Reading a minibinder's interface with a Paenibacillus sensor kinase

The target is a Paenibacillus sensor histidine kinase annotated as regulating citrate and malate metabolism, possibly just one domain of it. The site is a broad, mostly helical surface that mixes hydrophobic and charged side chains.

Target sequence: MMSKRPDYEQLVLDYAQSPAAAAAEDGDSEQNLRFIRLLNHYRHDWMNEIQVLFGYVKLKKYDKLESLMEKIKHKVQIESYVAKLGIPDLIVYLLAYQTEVREITLSIIMKQEIHLDELSVDPHRIYVMVREVMETFKHNARLAAEGEHALELHLLQEKDALLVRFVYQGDVKEASLMQSLQRIRQASVPGEAWEAVQVKENEAAVSILLLLNT

Starting binder, 92 residues: SDDDDDDDDDDDDDDDDDDDDDDDDDDDDDKRFRLFSNFIEAFWFAFLRFLENIAEKLNGGSEAELEEILEEPAEEFDKQFDKAIERFLRKS

In silico complex, binder last:
């Protein structure tokens, strides 16, 4: 039995720099490291949340304590909805984007549970389409260098369609962003209806309707 | 044979003529995701219960009780993350 809790941040760093990881350079090692990084992020995030909660208790700021608890509940509900989407590649992509992409603050907006793998649309196409659009916004944020950039991903399931909406706030390289979005649109498959593409100096929005079969 | 995505096995008592040739990498990726997903959902559930305990103590408990419930779950959560990370390190 282990008598002492290891420093997992150091263990992850040691593993990533080990001769075995460097020499192997296989997908198995990278997949394990990806999940370990996500776990360490969640550990750090929730430990910080507990410390802030504790601080509000010590300072007797019970209204702020209650407000923070409601924010955390909402955050956990959204993360639970994301984990239940049913497309592992998409789920891992979204969680990694949210935790590792420093150029954009991602917000995922869902009002209900959605099981994308139970829809009549190819799960891989959903993943690719979402990833390509989100990578385009990440690239735009990197070109813009300064300022705060926010991206909202809205998922709304209706009877006959899934609405996938992207709302970007921040500096926009209009010609470059529009060109990239149009390239993705031109590669779309039947059943992907691009309902809106709006590109302005400080904001952009993309709405894509995935038509569901009966 | 079976309908999973296993590699060729040494034991050919399965129906040899119809093995799927999909690699085990896909099956291992599914297991890694399931291990992660099961842990993180259990953690989120436990954290929500922790928040519910705080709310109960705000409505009917003392400050000392409130401070007590804030310290105990932090250590338990940290242990749960240690175990989850070890499973990924050990499987590699």
């Amino acid at each position: 039995m282990m008598s002492k809790r290891p420093d997992y941040e150091q263990l992850v760093l040691d593993y990533a720099q080990s001769p075995a990881a460097a020499a192997a350079e296989d997908g198995d090692s990278e997949q394990n490291l990806r999940f370990i990084r996500l776990l360490n992020h969640y550990r750090h995030d929730w430990m910080n949340e507990i410390q802030v909660l504790f601080g509000y208790v010590k300072l007797k700021k019970y209204d702020k304590l209650e407000s923070l608890m409601e924010k955390i509940k909402h955050k956990v509900q959204i993360e639970s909805y994301v984990a239940k989407l049913g497309i592992p590649d998409l789920i891992v992509y979204l969680l990694a984007y949210q935790t590792e992409v420093r150029e954009i603050t991602l917000s995922i907006i869902m009002k209900q549970e959605i099981h994308l793998d139970e829809l009549s649309v190819d799960p891989h196409r959903i993943y690719v389409m979402v990833r390509e659009v989100m990578e385009t916004f990440k690239h735009n944020a990197r070109l813009a260098a300064e300022g705060e950039h926010a991206l909202e991903l809205h998922l709304l399931q209706e009877k006959d369609a899934l609405l996938v909406r992207f709302v970007y706030q921040g500096d926009v390289k209009e010609a470059s962003l529009m060109q990239s979005l149009q390239r993705i649109r031109q590669a779309s498959v039947p059943g992907e209806a691009w309902e809106a593409v709006q590109v302005k100096e400080n904001e952009a929005a993309v709405s894509i309707l995935l038509l569901l079969n009966t | 044979s079976d309908d999973d995505d296993d590699d060729d096995d040494d034991d050919d008592d399965d129906d040899d003529d119809d093995d799927d040739d999909d690699d085990d990498d896909d099956d291992d990726d599914d297991k890694r995701f399931r291990l992660f997903s099961n842990f993180i959902e259990a953690f989120w559930f436990a954290f929500l219960r922790f928040l519910e305990n705080i709310a109960e103590k705000l409505n009917g408990g003392s400050e000392a009780e409130l401070e007590e419930i804030l310290e105990e779950p932090a250590e338990e959560f940290d242990k749960q993350f240690d175990k989850a990370i070890e499973r990924f390190l050990r499987k590699s």

All structures and binding effects here are inferred by computation, and none is measured. Each step mutates the parent sequence, meaning the best binder so far, and is compared with it. Mutations always refer to the binder, whose second and third helices face the target.

Problem: Step 1 makes D29E+E41G+L51F, all in the second helix. How does binding respond?

Solution: It is predicted to weaken greatly, and no reliable pose emerges. In the parent, L51 lies against target M69, I72 and K73, E41 meets target A83, and D29 only grazes target Q31. Phenylalanine may crowd its site, or glycine may loosen the helix.

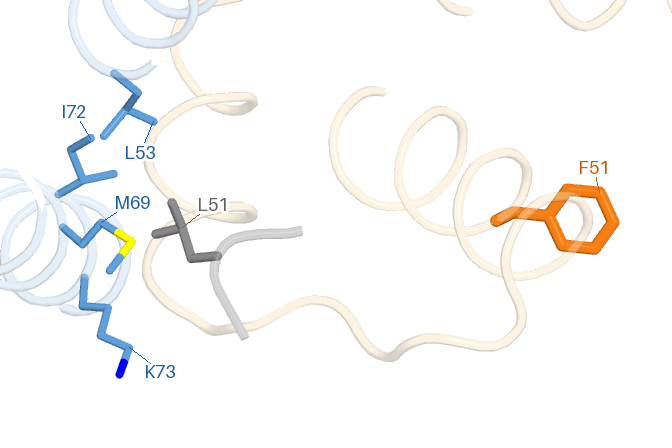
L51F overlaid on the parent's pose near target M69, I72 and K73, with the old side chain gray, the new one orange and target residues blue. These views use one predicted model apiece and draw its polar contacts as dashes; some don't hold up in repeat predictions, and the text doesn't count them.

Problem: Step 2 tries F36L+W44R, replacing aromatic side chains. Where does it rank?

Solution: Far worse. Binder F36 covers target F35, L38, L39 and L95, whereas leucine reaches only L39. Binder W44 spans target Y42, V76, E79, S80 and A83, hydrogen-bonding to E79, whereas arginine keeps only V76 and S80. Both changes probably sacrifice buried surface.

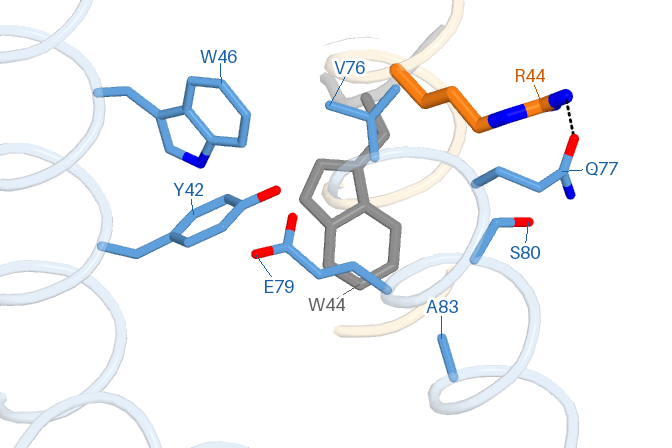
W44R amid target Y42, W46, V76, E79, S80 and A83.

Problem: What does step 3 do with F33Y+L70M?

Solution: It yields a poorer predicted binder. Tyrosine at 33 keeps target P88 and I91 and hydrogen-bonds to the A83 backbone, but gives up F35 and V92. Methionine at 70 adds target L53 to leucine's partners, F54 and V57. These trades do not clearly explain the decline.

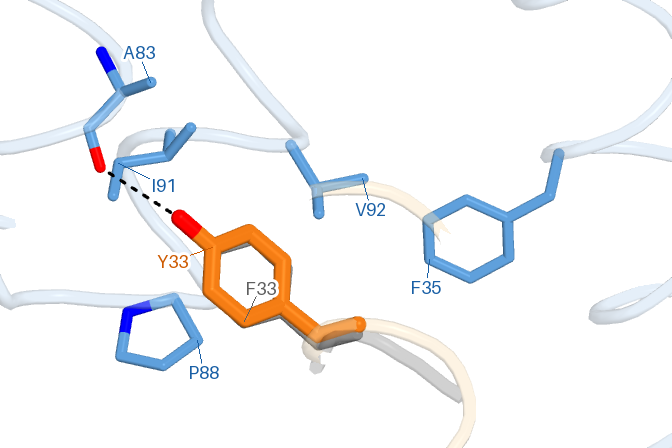
F33Y beside target F35, A83, P88, I91 and V92.

Problem: Step 4 introduces W44Y+L70W, one in each helix. What follows?

Solution: The variant ranks far worse and has no dependable pose. Tyrosine may cover too little of tryptophan's site between target Y42 and A83, while tryptophan at 70 may be too bulky against target F54 and V57.

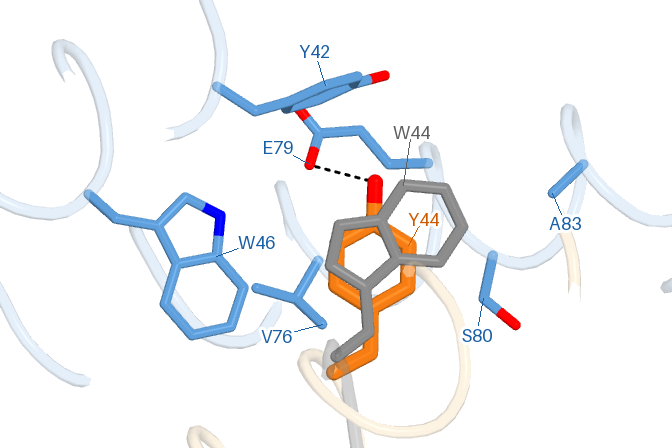
W44Y near target Y42, V76, E79, S80 and A83.

Problem: How does F43Y+L66K fare in step 5?

Solution: It is a much poorer predicted binder, with its placement uncertain. The parent sets F43 against target W46 and L66 against target V57. Adding a hydroxyl and a charge to these nonpolar contacts could make them costlier to bury.

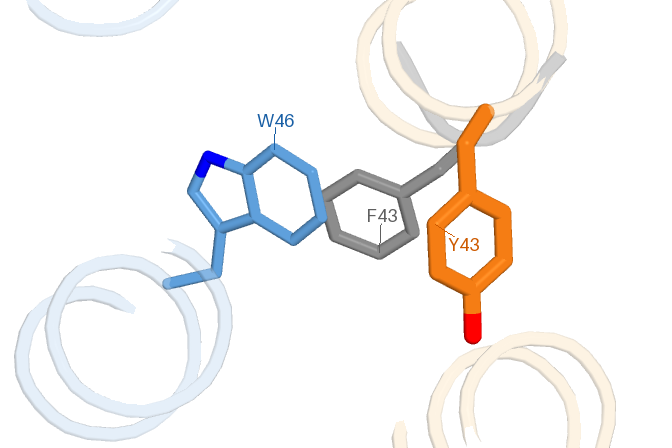
F43Y next to target W46.

Problem: Step 6 alters the third helix with D82A+F88M. What is the effect?

Solution: The pair is predicted to weaken binding. Alanine cannot form binder D82's salt bridges to target R5 and R43. Methionine at 88 keeps target F35 and I36, loses L39 and gains a backbone hydrogen bond with N32. The missing charge pairing is a plausible cost.

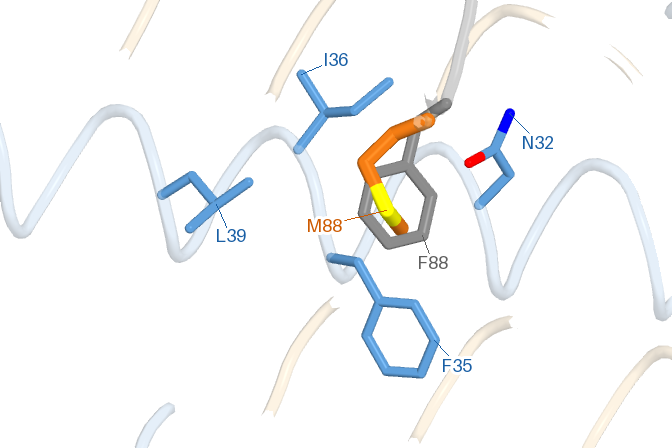
F88M among target N32, F35, I36 and L39.

Problem: Where does R32L+I40L+L51E land in step 7?

Solution: It ranks far worse, and the model settles on no trustworthy pose. Leucine cannot make binder R32's salt bridge to target D28, and glutamate brings charge to the spot beside target M69 and I72. Either seems more disruptive than swapping isomers at 40, against target Y42.

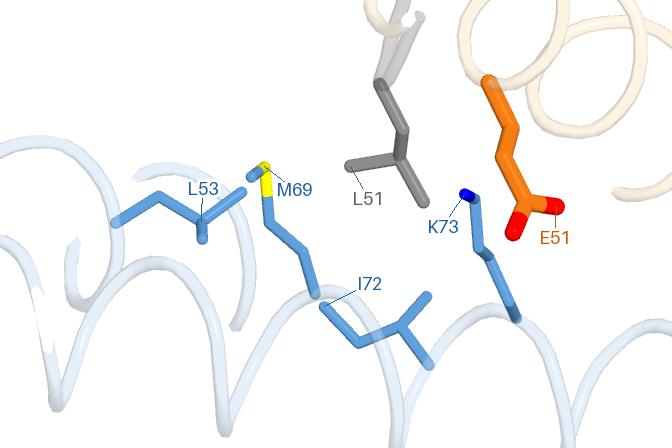
L51E overlaid on the parent's pose near target M69, I72 and K73.

Problem: Step 8 shrinks side chains with F43L+E63D+F88L. Does the ranking move?

Solution: It stays about level, so the starting binder remains the parent sequence. Leucine at 43 still meets target W46. Aspartate at 63 preserves the salt bridge to target K60 and adds a hydrogen bond to Y62. Leucine at 88 makes the same contacts as methionine did, which hints that D82A is the costly part of step 6.

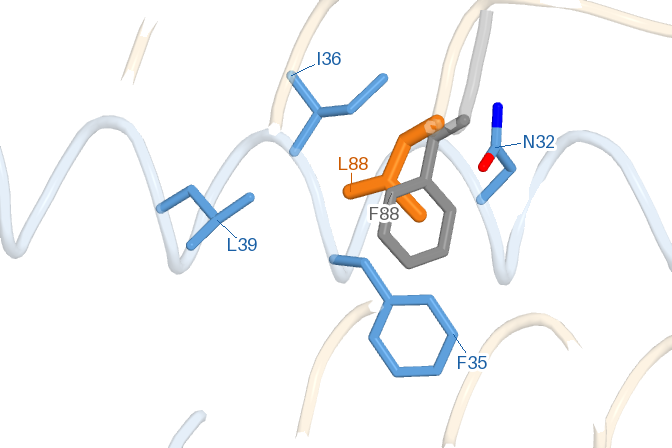
F88L among target N32, F35, I36 and L39.

Problem: What comes of F39T+F77R+L89F in step 9?

Solution: A poorer predicted binder. Threonine at 39 still touches target L39, and arginine at 77 presses on target I50, which phenylalanine only skims. Phenylalanine at 89 keeps target I36 and exchanges Y8 for Y15. Polar groups beside hydrophobic partners may be the problem, though no mutation is isolated.

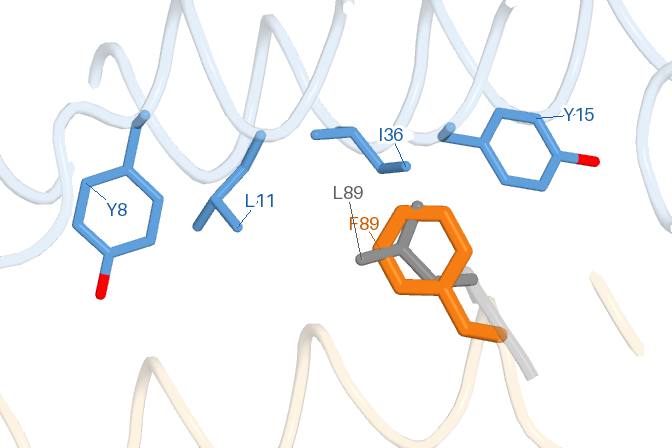
L89F near target Y8, Y15 and I36.

Problem: Step 10 pairs a helix position with one near the binder's C-terminus, I40L+L89A. How does it compare?

Solution: It is predicted to strengthen binding and becomes the parent sequence. Leucine at 40 retains target Y42 and adds L39. Alanine at 89 leaves target Y8 and only brushes I36. The pose shifts, and binder E41 moves from target A83 to K84. The binder may sit more comfortably overall, but credit cannot be divided between the mutations.

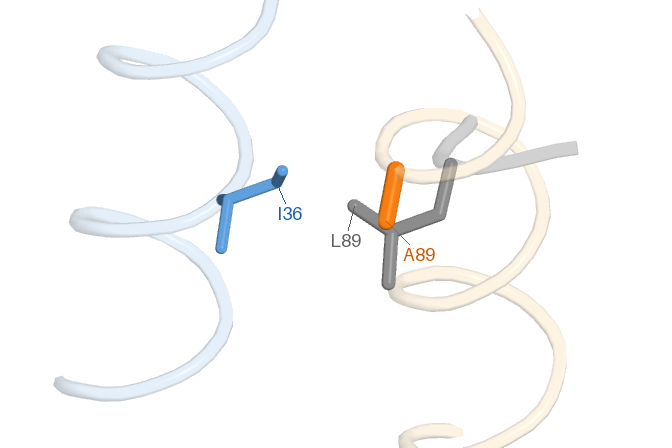
L89A near target I36, with the old binder overlaid on the new pose.

Problem: Step 11 adds F33N+E71Q+F81Y to this parent. What happens?

Solution: The variant ranks better, and all three mutations carry forward. Asparagine at 33 gives up target F35 and I91, keeps P88 and V92, and hydrogen-bonds to Q31 and D89. Position 71 still only grazes target F54, and tyrosine at 81 retains target L39, Y42, R43 and W46. The pose moves again, taking binder L40 off target L39. The new hydrogen bonds offer a likely explanation, though F33N is never tested alone.

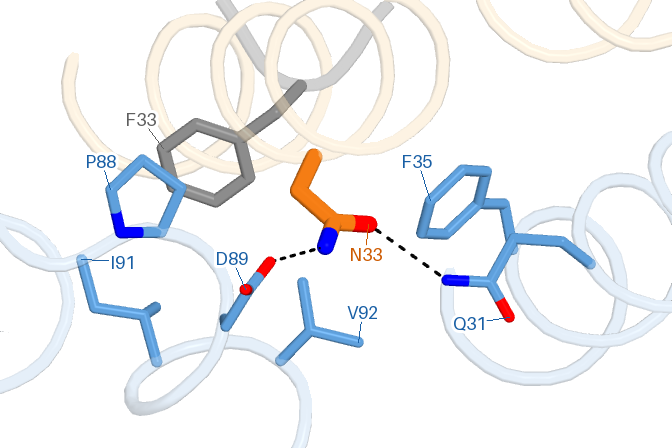
F33N surrounded by target Q31, F35, P88, D89, I91 and V92.

Problem: How does the parent respond to D28K+S37F in step 12?

Solution: Predicted binding weakens sharply. Binder position 28 has no consistent partner before or after. Serine at 37 touches target I91, and phenylalanine extends to P88 and V92 too. However, the pose shifts and binder N33 loses target D89 and V92, suggesting that the ring displaces its neighbour.

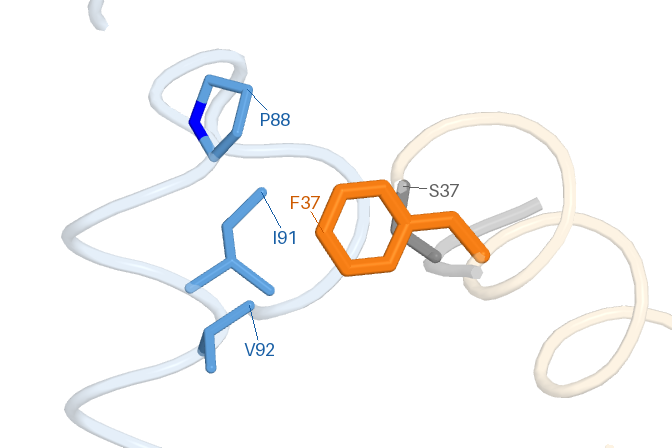
S37F beside target P88, I91 and V92, with the old binder overlaid on the new pose.

Problem: Step 13 combines D29Q+W44R. What is the verdict?

Solution: It ranks far worse. Glutamine at 29 removes a like-charge approach to target D28, which should help. But arginine at 44 drops target Y42, A83 and L95 along with the hydrogen bond to E79, and the binder shifts. The lost tryptophan packing probably dominates.

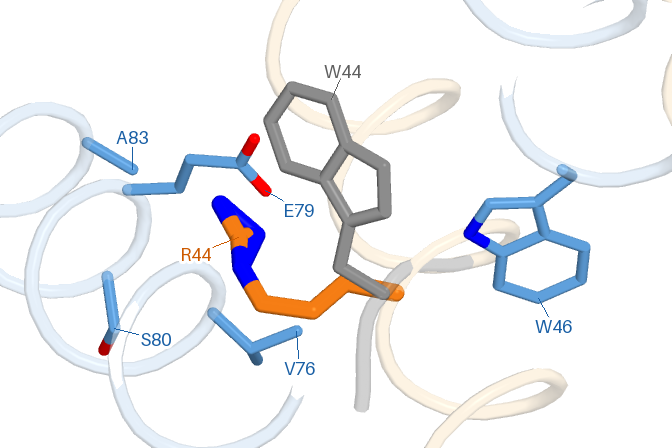
W44R near target V76, E79, S80 and A83, with the old binder overlaid on the new pose.

Problem: And W44R+F50L, in step 14?

Solution: This is a much poorer predicted binder. In a shifted pose, arginine reaches target W46, V76 and E79 but misses Y42, S80, A83 and L95. Leucine at 50 keeps target I50 and loses Y8. With different companions each time, W44R accompanies a large decline, implying that a flexible cation cannot replace the broad ring.

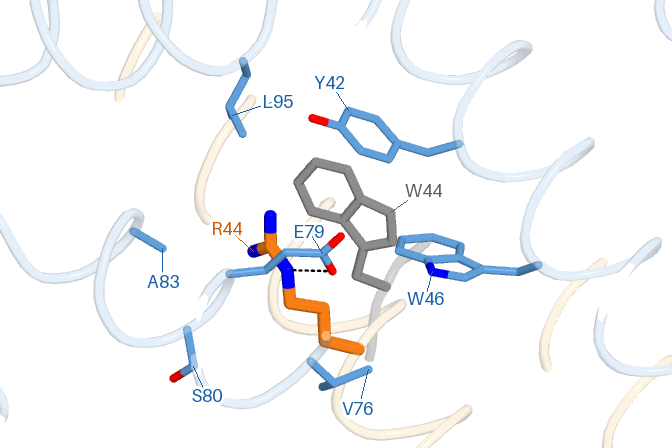
W44R amid target Y42, W46, V76, E79, S80, A83 and L95.

Problem: Step 15 makes S37F+F43L+K79R. Where does it stand?

Solution: It ranks far worse. Leucine at 43 keeps target W46, and binder position 79 has no lasting contact either way. Phenylalanine at 37 again spreads from target I91 onto P88 and V92, the pose shifts, and binder N33 loses target D89 and V92. The repeat points toward crowding by S37F.

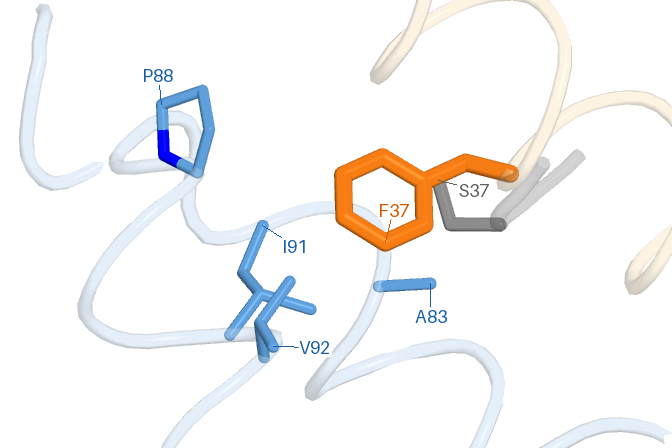
S37F near target A83, P88, I91 and V92, with the old binder overlaid on the new pose.

The best design is that of step 11, carrying F33N+I40L+E71Q+F81Y+L89A. It ranks better than the start, and its interface is predicted with confidence.

Final binder: SDDDDDDDDDDDDDDDDDDDDDDDDDDDDDKRNRLFSNFLEAFWFAFLRFLENIAEKLNGGSEAELEEILQEPAEEFDKQYDKAIERFARKS

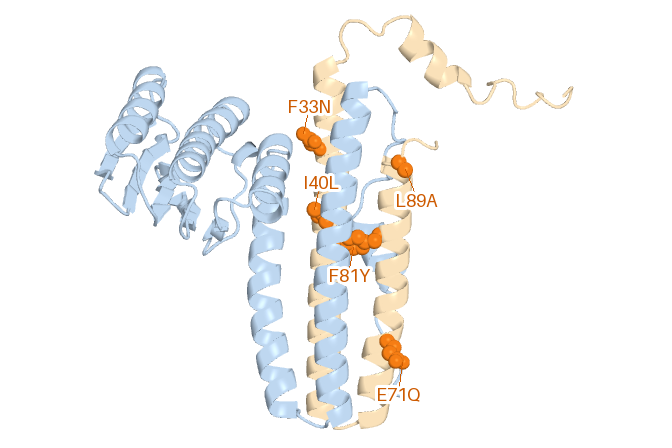
The whole final complex, with the target pale blue, the binder pale orange and side chains that differ from the start as orange spheres.

What does this target want? The predictions favor a hydrophobic face built around binder W44, which spans target Y42, V76, E79, S80, A83 and L95. Around it, they favor F36 against target F35, L38 and L39, an aromatic at 81 against Y42 and W46, and leucines at 40, 51, 66 and 70. Leucine appears tolerable at 43 and 88, and alanine suffices at 89.

At the edges, the predictions favor matched polar groups: binder N33 with target Q31 and D89, binder R32 with target D28, and acids at binder 63 and 82 with target K60 and R43, respectively. They argue against replacing W44, adding bulk at 37, or putting charge into hydrophobic contacts. Since every step changes several residues, each of these preferences remains an inference.